Interviewer: What surface does this minibinder cover?

Designer: A stretch of beta sheet and a nearby helix on BamE, an outer membrane protein assembly factor from FCB group bacteria. The surface mixes arginines with aromatic side chains. All structures and outcomes here are computed estimates, and none has been measured.

Interviewer: The target sequence is MRLELPLCLIFLFFAACGREEAPQLDVHQILDKSGDAVKARLGEPEIDFTRSEKVTTLQWRNIDGDSTWVYIDLIYDNASYVTYTFKKMDPFDMAEALRRVGLTLPEEEPERTWENGSMRWQPFDPYHRLVVNPVTKAVTISLDFDEVSERETTEE

The binder starts as MSKRKPVTITVEINEEEQTVDVYLYQLSENEVLLDFDSGYIEANLLAKLTEDGDLDVSGPDGLTEDQRKYLAEQALEAFEEAEAAQ

The predicted pose of the binder on its target:
Amino acid sequence: MRLELPLCLIFLFFAACGREEAPQLDVHQILDKSGDAVKARLGEPEIDFTRSEKVTTLQWRNIDGDSTWVYIDLIYDNASYVTYTFKKMDPFDMAEALRRVGLTLPEEEPERTWENGSMRWQPFDPYHRLVVNPVTKAVTISLDFDEVSERETTEE
Amino acid sequence: MSKRKPVTITVEINEEEQTVDVYLYQLSENEVLLDFDSGYIEANLLAKLTEDGDLDVSGPDGLTEDQRKYLAEQALEAFEEAEAAQ
Repeated sequence: MRLELPLCLIFLFFAACGREEAPQLDVHQILDKSGDAVKARLGEPEIDFTRSEKVTTLQWRNIDGDSTWVYIDLIYDNASYVTYTFKKMDPFDMAEALRRVGLTLPEEEPERTWENGSMRWQPFDPYHRLVVNPVTKAVTISLDFDEVSERETTEE
Repeated sequence: MSKRKPVTITVEINEEEQTVDVYLYQLSENEVLLDFDSGYIEANLLAKLTEDGDLDVSGPDGLTEDQRKYLAEQALEAFEEAEAAQ
């Protein structure tokens, strides 16, 4: 038996595996980034709404062709709050939702739970808070807004 | 600088009472950001106090104007009550 095109396939396969497995919605490429960087990653949002001098909201309703919604609040032009809503994930699978956004299932117990099955981790490294809502099928990751505000203003 | 402390409020969602946590961040003299850290609502509501003393609340599309005002008013009342109790 002979290997006729194995090296080219292995090489291409190797490169594709390394890059193509990175999540499209990787939260590490979104949180703590500027609005321009977020738009460069995700494309132009369907909603780009300046709510005040300090707060802008961006939304996408079909970022991945699978009706995944992305909601971002920019605070001082910093992406400080991101909610992913997996409208078509049925049943909702928290481990899969977290994997899609570049996270893994936390090992520690949630710091708080609610009757509807929602869970919070706070603190949540390397960020501040993770909230998972199985009813709305949403994963929310946020920074500490006091820390963001402090960095964007001059200290003494 | 004091760290913000959340309040827990009870709100009615689809005719069911739900318990949510909310954080208040003062952005300017008349603007507060209400971070609903909740198992029911994932939203930041920006509440602005108008000249007339009315409350103007913006937020995500998934909440109606009535829902935004309701949530913001419940949260602000809870924070005022917490301050008065000190």

What happens when binder loop residue Ser38 goes to Tyr?

Designer: Predicted binding is weaker. The ring rests against target Trp114, which serine only grazes, but binder Arg4 loses its salt bridge to target Asp146.

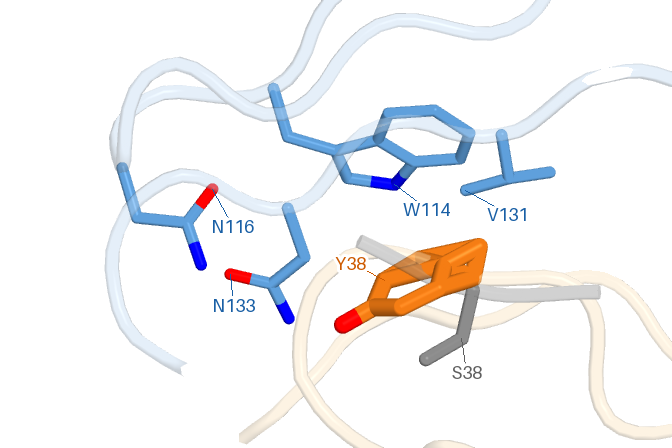
Ser38 to Tyr, old side chain gray and new orange, with target Trp114, Asn116 and Asn133 in blue. The close-ups each come from a single predicted structure, whose polar contacts are dashed; the text counts only contacts that most of the models share.

Interviewer: And Arg4 to Tyr, Asp37 to Glu and Ser58 to Phe together?

Designer: A predicted loss. Tyr4 lets go of target Asp146, Glu37 keeps the salt bridge to target Arg120 but not Arg129, and Phe58 trades hydrogen bonds to target Arg51 for packing. Any of these could be responsible.

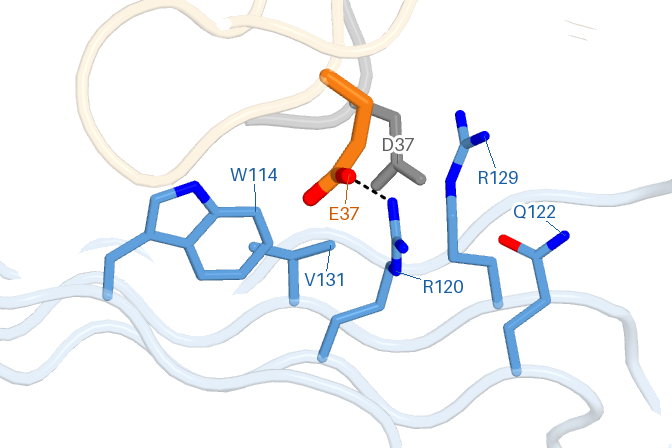
Asp37 to Glu, with target Trp114, Arg120 and Arg129.

Interviewer: What about Phe36 to Lys, in strand 3?

Designer: It comes out behind in the prediction. Neither residue makes lasting contact with the target, so the cause may be indirect, perhaps poorer support for the binder's fold.

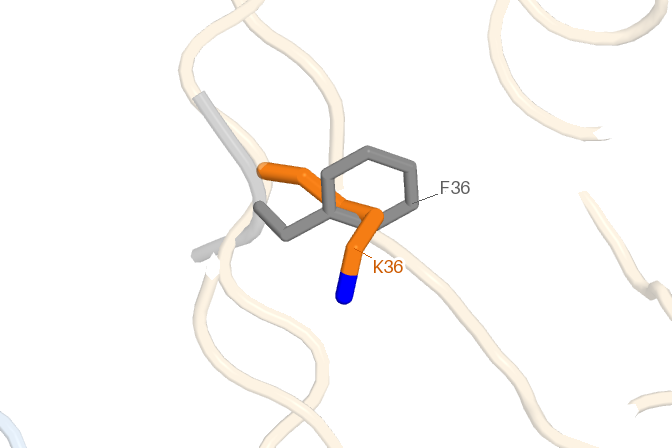
Phe36 to Lys, with no target residue near enough to show.

Interviewer: Leu27 to Lys, with Pro60 to Ala?

Designer: The pair is inferior by the score. Lys27, in strand 2, keeps the backbone hydrogen bond to target Lys54 and adds a bond to target Ser149, but the loop loses proline's packing against target Tyr71.

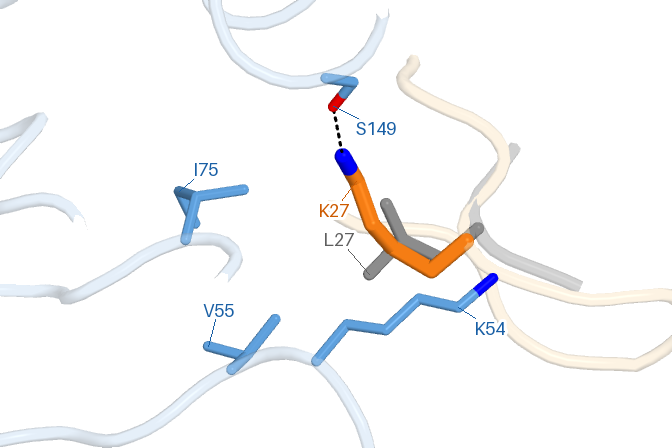
Leu27 to Lys, with target Lys54 and Ser149.

Interviewer: How does Asp37 to Leu fare, in strand 3?

Designer: It is predicted to bind more weakly. Leucine lies against target Arg129 and Val131 but forfeits the salt bridges to target Arg120 and Arg129, which probably need a polar partner.

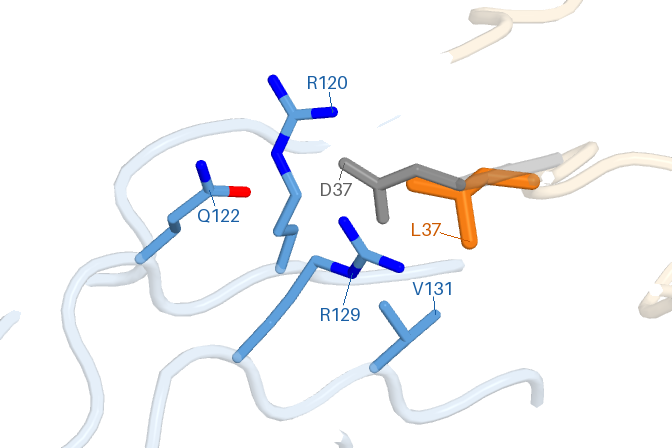
Asp37 to Leu, with target Arg120, Arg129 and Val131.

Interviewer: And Leu33 to Val, on the same strand?

Designer: That step brings a predicted loss. Leucine spans target Ile75 and Phe145, while the shorter valine reaches only Phe145, probably leaving this hydrophobic patch underfilled.

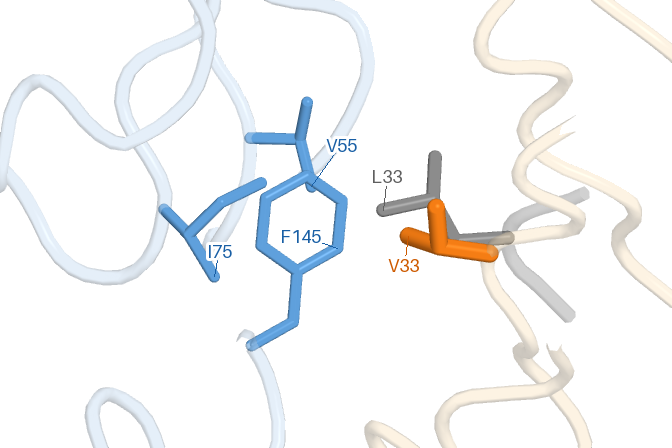
Leu33 to Val, with target Ile75 and Phe145.

Interviewer: What of Lys3 to Asn with Tyr40 to Phe, both in loops?

Designer: A predicted gain, so this replaces the start as the incumbent, the design we build on. Local contacts don't explain it: position 3 has no steady partner, and Phe40 gives up tyrosine's packing against target Trp114 and Asn116. New hydrogen bonds elsewhere may help, from binder Thr8 and Tyr23 to target Arg112 and Arg120 respectively.

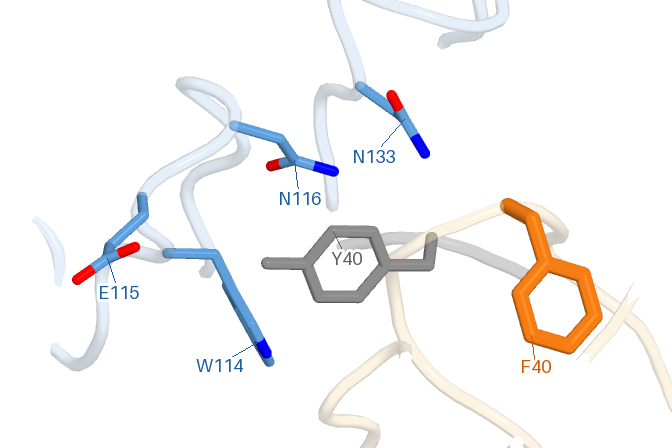
Tyr40 to Phe, with target Trp114 and Asn116.

Interviewer: Next, Ser38 to Leu and Leu46 to Phe?

Designer: Predicted binding is far weaker. In the incumbent, Ser38 sits against target Trp114 and hydrogen-bonds to target Ser118; leucine loses the bond and most of that contact. Phe46, in strand 4, still meets target Arg51 and Val55 and also reaches Asp73, possibly crowding it.

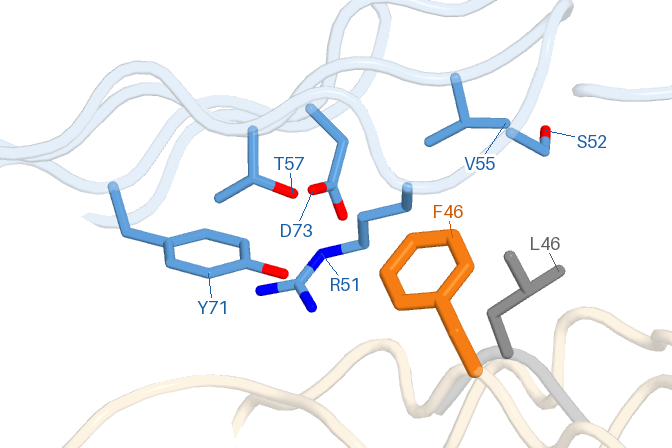
Leu46 to Phe, with target Arg51, Val55 and Asp73.

Interviewer: Ala43 to Ser, in strand 4?

Designer: The prediction is about level, so the incumbent stays. Serine adds contact with target Tyr71 and keeps the backbone hydrogen bond to target Tyr81, which either small residue can supply.

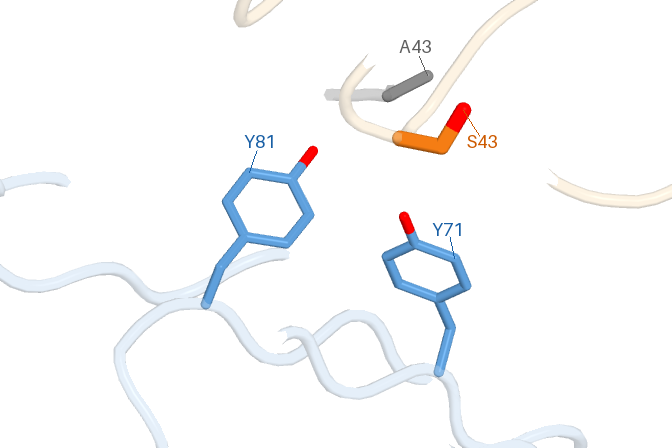
Ala43 to Ser, with target Tyr71 and Tyr81.

Interviewer: How about Ser2 to Arg, Leu33 to Phe and Glu42 to Ser?

Designer: Essentially a tie by the score, and none is kept. Arg2 pairs with target Glu150, and Phe33 extends its packing to target Val55 and Tyr81. Ser42 swaps a hydrogen bond with target Asn133 for a backbone bond to target Thr83. Gains and losses may cancel.

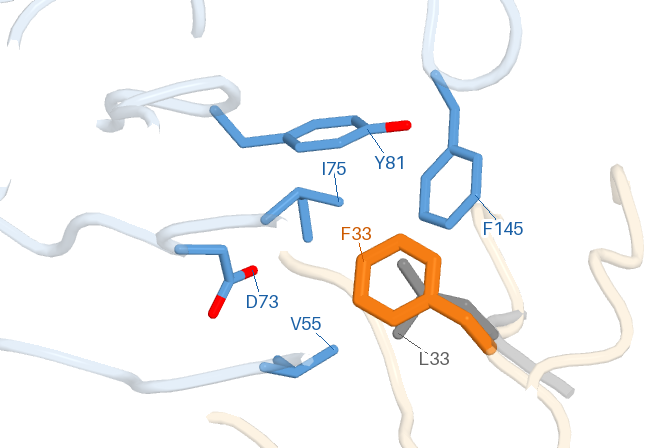
Leu33 to Phe, with target Val55, Ile75, Tyr81 and Phe145.

Interviewer: Tyr23 to Phe, in strand 2, with Ser38 to Asp?

Designer: A large predicted loss. Each mutation removes a hydroxyl: position 23 loses its hydrogen bonds to target Arg120 and Gln122, and position 38 its bond to target Ser118. Both still pack, suggesting that packing cannot replace those bonds.

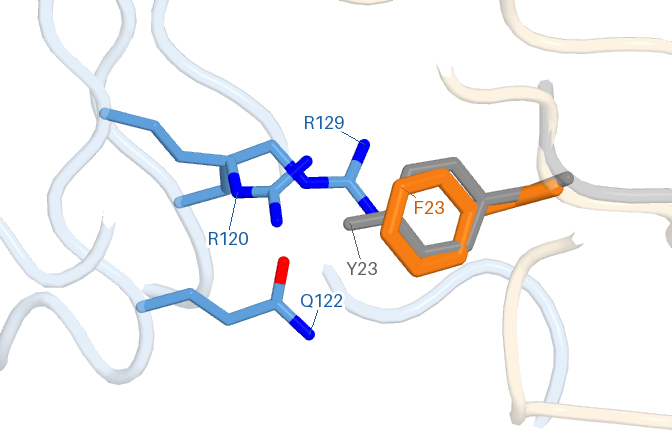
Tyr23 to Phe, with target Arg120, Gln122 and Arg129.

Interviewer: And Glu31 to Tyr plus Glu42 to Tyr?

Designer: They come out far behind in the prediction. Tyr31, in strand 3, gains contact with target Ser52 and the Arg51 backbone, but Tyr42 loses the hydrogen bond to target Asn133. The whole binder shifts, perhaps to accommodate the rings.

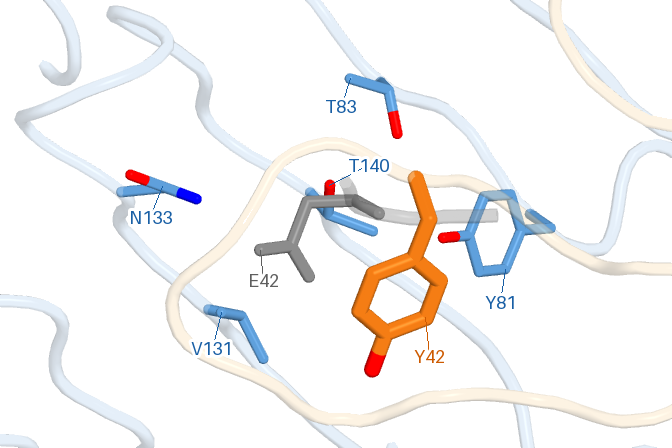
Glu42 to Tyr, with target Tyr81 and Asn133.

Interviewer: What do Ser28 to Asp, Asp37 to Ser and Thr64 to Asp do?

Designer: That design is predicted to bind more tightly and becomes the incumbent. Asp28, in strand 2, forms a salt bridge with target Lys54, which serine hardly reaches. Ser37 gives up its salt bridges but hydrogen-bonds to target Arg120 through backbone and side chain, which may be why it is tolerated where leucine is not. Position 64 stays off the interface. No single mutation can take the credit.

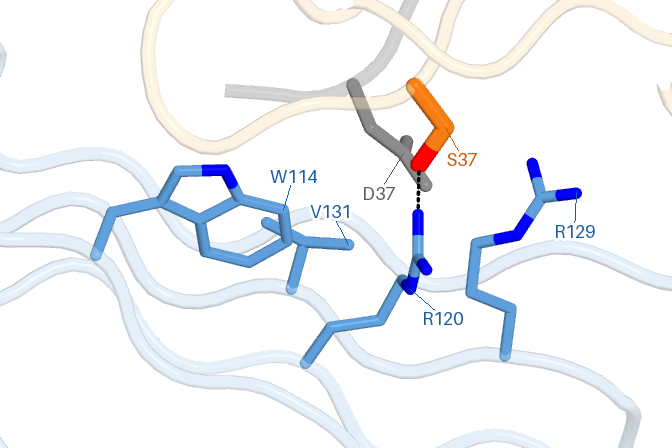
Asp37 to Ser, with target Arg120 and Arg129.

Interviewer: Glu31 to Tyr again, now with Leu46 to Asp?

Designer: It is far inferior by the score. Tyr31 keeps the incumbent's hydrogen bond to target Ser52 and adds packing. Asp46 gains a salt bridge to target Arg51 but leaves target Val55. Lost hydrophobic contact could be the cost, though Tyr31 is also suspect, being in both this pair and the earlier one.

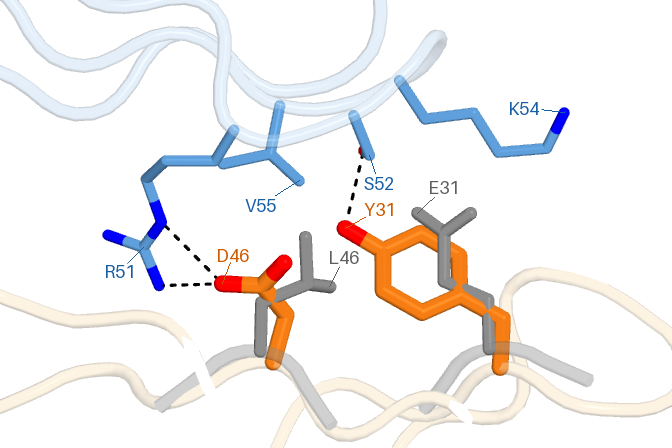
Glu31 to Tyr and Leu46 to Asp, with target Arg51, Ser52, Lys54 and Val55.

Interviewer: And Asp35 to Asn, in strand 3?

Designer: Predicted binding is stronger, and the mutation is kept. The salt bridge to target Arg129 becomes a hydrogen bond, while contact with target Phe145 remains. Binder Glu42 now pairs with that arginine and hydrogen-bonds to target Tyr81, so the neutral amide may free Arg129 for another partner.

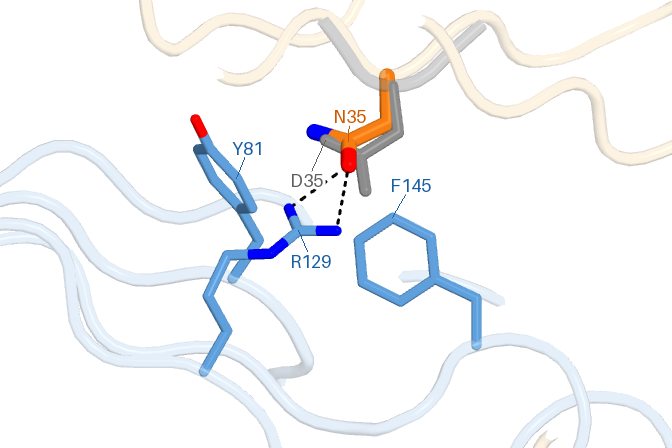
Asp35 to Asn, with target Tyr81, Arg129 and Phe145.

Interviewer: What about Gly39 to Val with Asn44 to Val?

Designer: The predicted loss is large. In its loop, Gly39 makes backbone hydrogen bonds to target Asn116, Ser118 and Asn133. Valine adds packing but keeps only the bond to Asn133, perhaps because it restricts the backbone. Val44, in strand 4, loses asparagine's hydrogen bond to target Asp73.

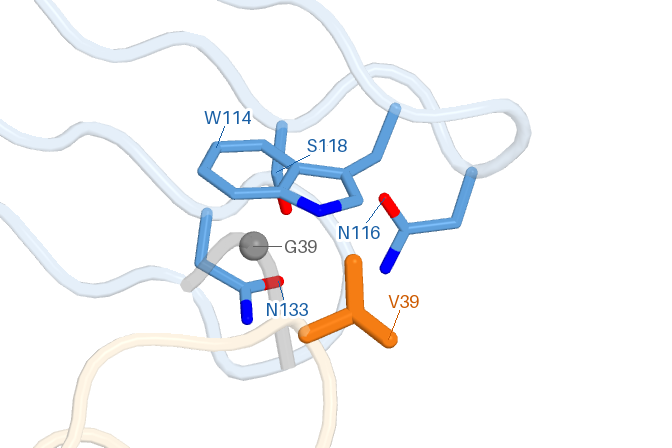
Gly39 to Val, with target Trp114, Asn116, Ser118 and Asn133.

Interviewer: Which design is best overall?

Designer: The one carrying Lys3 to Asn, Ser28 to Asp, Asp35 to Asn, Asp37 to Ser, Tyr40 to Phe and Thr64 to Asp. It comes out far ahead of the start in the prediction, with a confidently modelled interface.

Its sequence is MSNRKPVTITVEINEEEQTVDVYLYQLDENEVLLNFSSGFIEANLLAKLTEDGDLDVSGPDGLDEDQRKYLAEQALEAFEEAEAAQ

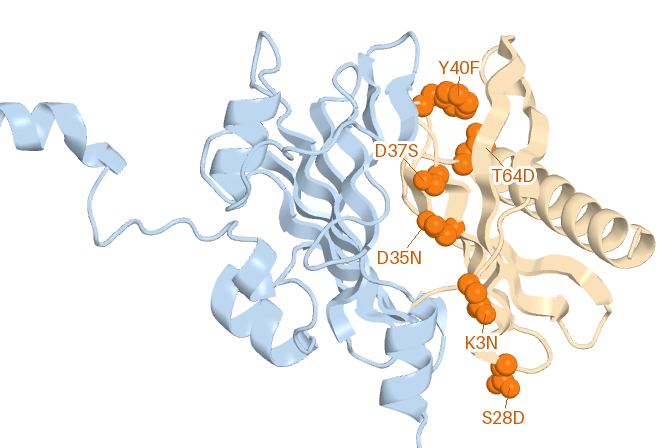
The final complex, target pale blue and binder pale orange, with side chains that differ from the start as orange spheres.

Interviewer: So what does this target want from a binder?

Designer: The predictions favor well-placed polar partners for its basic residues: binder Asp28 for target Lys54, Asp21 and Ser37 for target Arg120, and Asn35 and Glu42 for target Arg129. They need not all be acids, since neutral Asn35 beats aspartate. On the binder, the predictions also favor leucine at 33 and 46 for hydrophobic packing, with phenylalanine apparently tolerated at 33, hydrogen bonding from Tyr23 and Asn44, and a compact Ser38 and Gly39 loop.

They argue against shortening binder Leu33, putting lysine at 36 or leucine at 37, and enlarging Ser38. Tyrosine at 31 or 42, phenylalanine at 23, valine at 39 or 44, and a ring or acid at 46 also look worth avoiding, though that evidence comes only from combined mutations.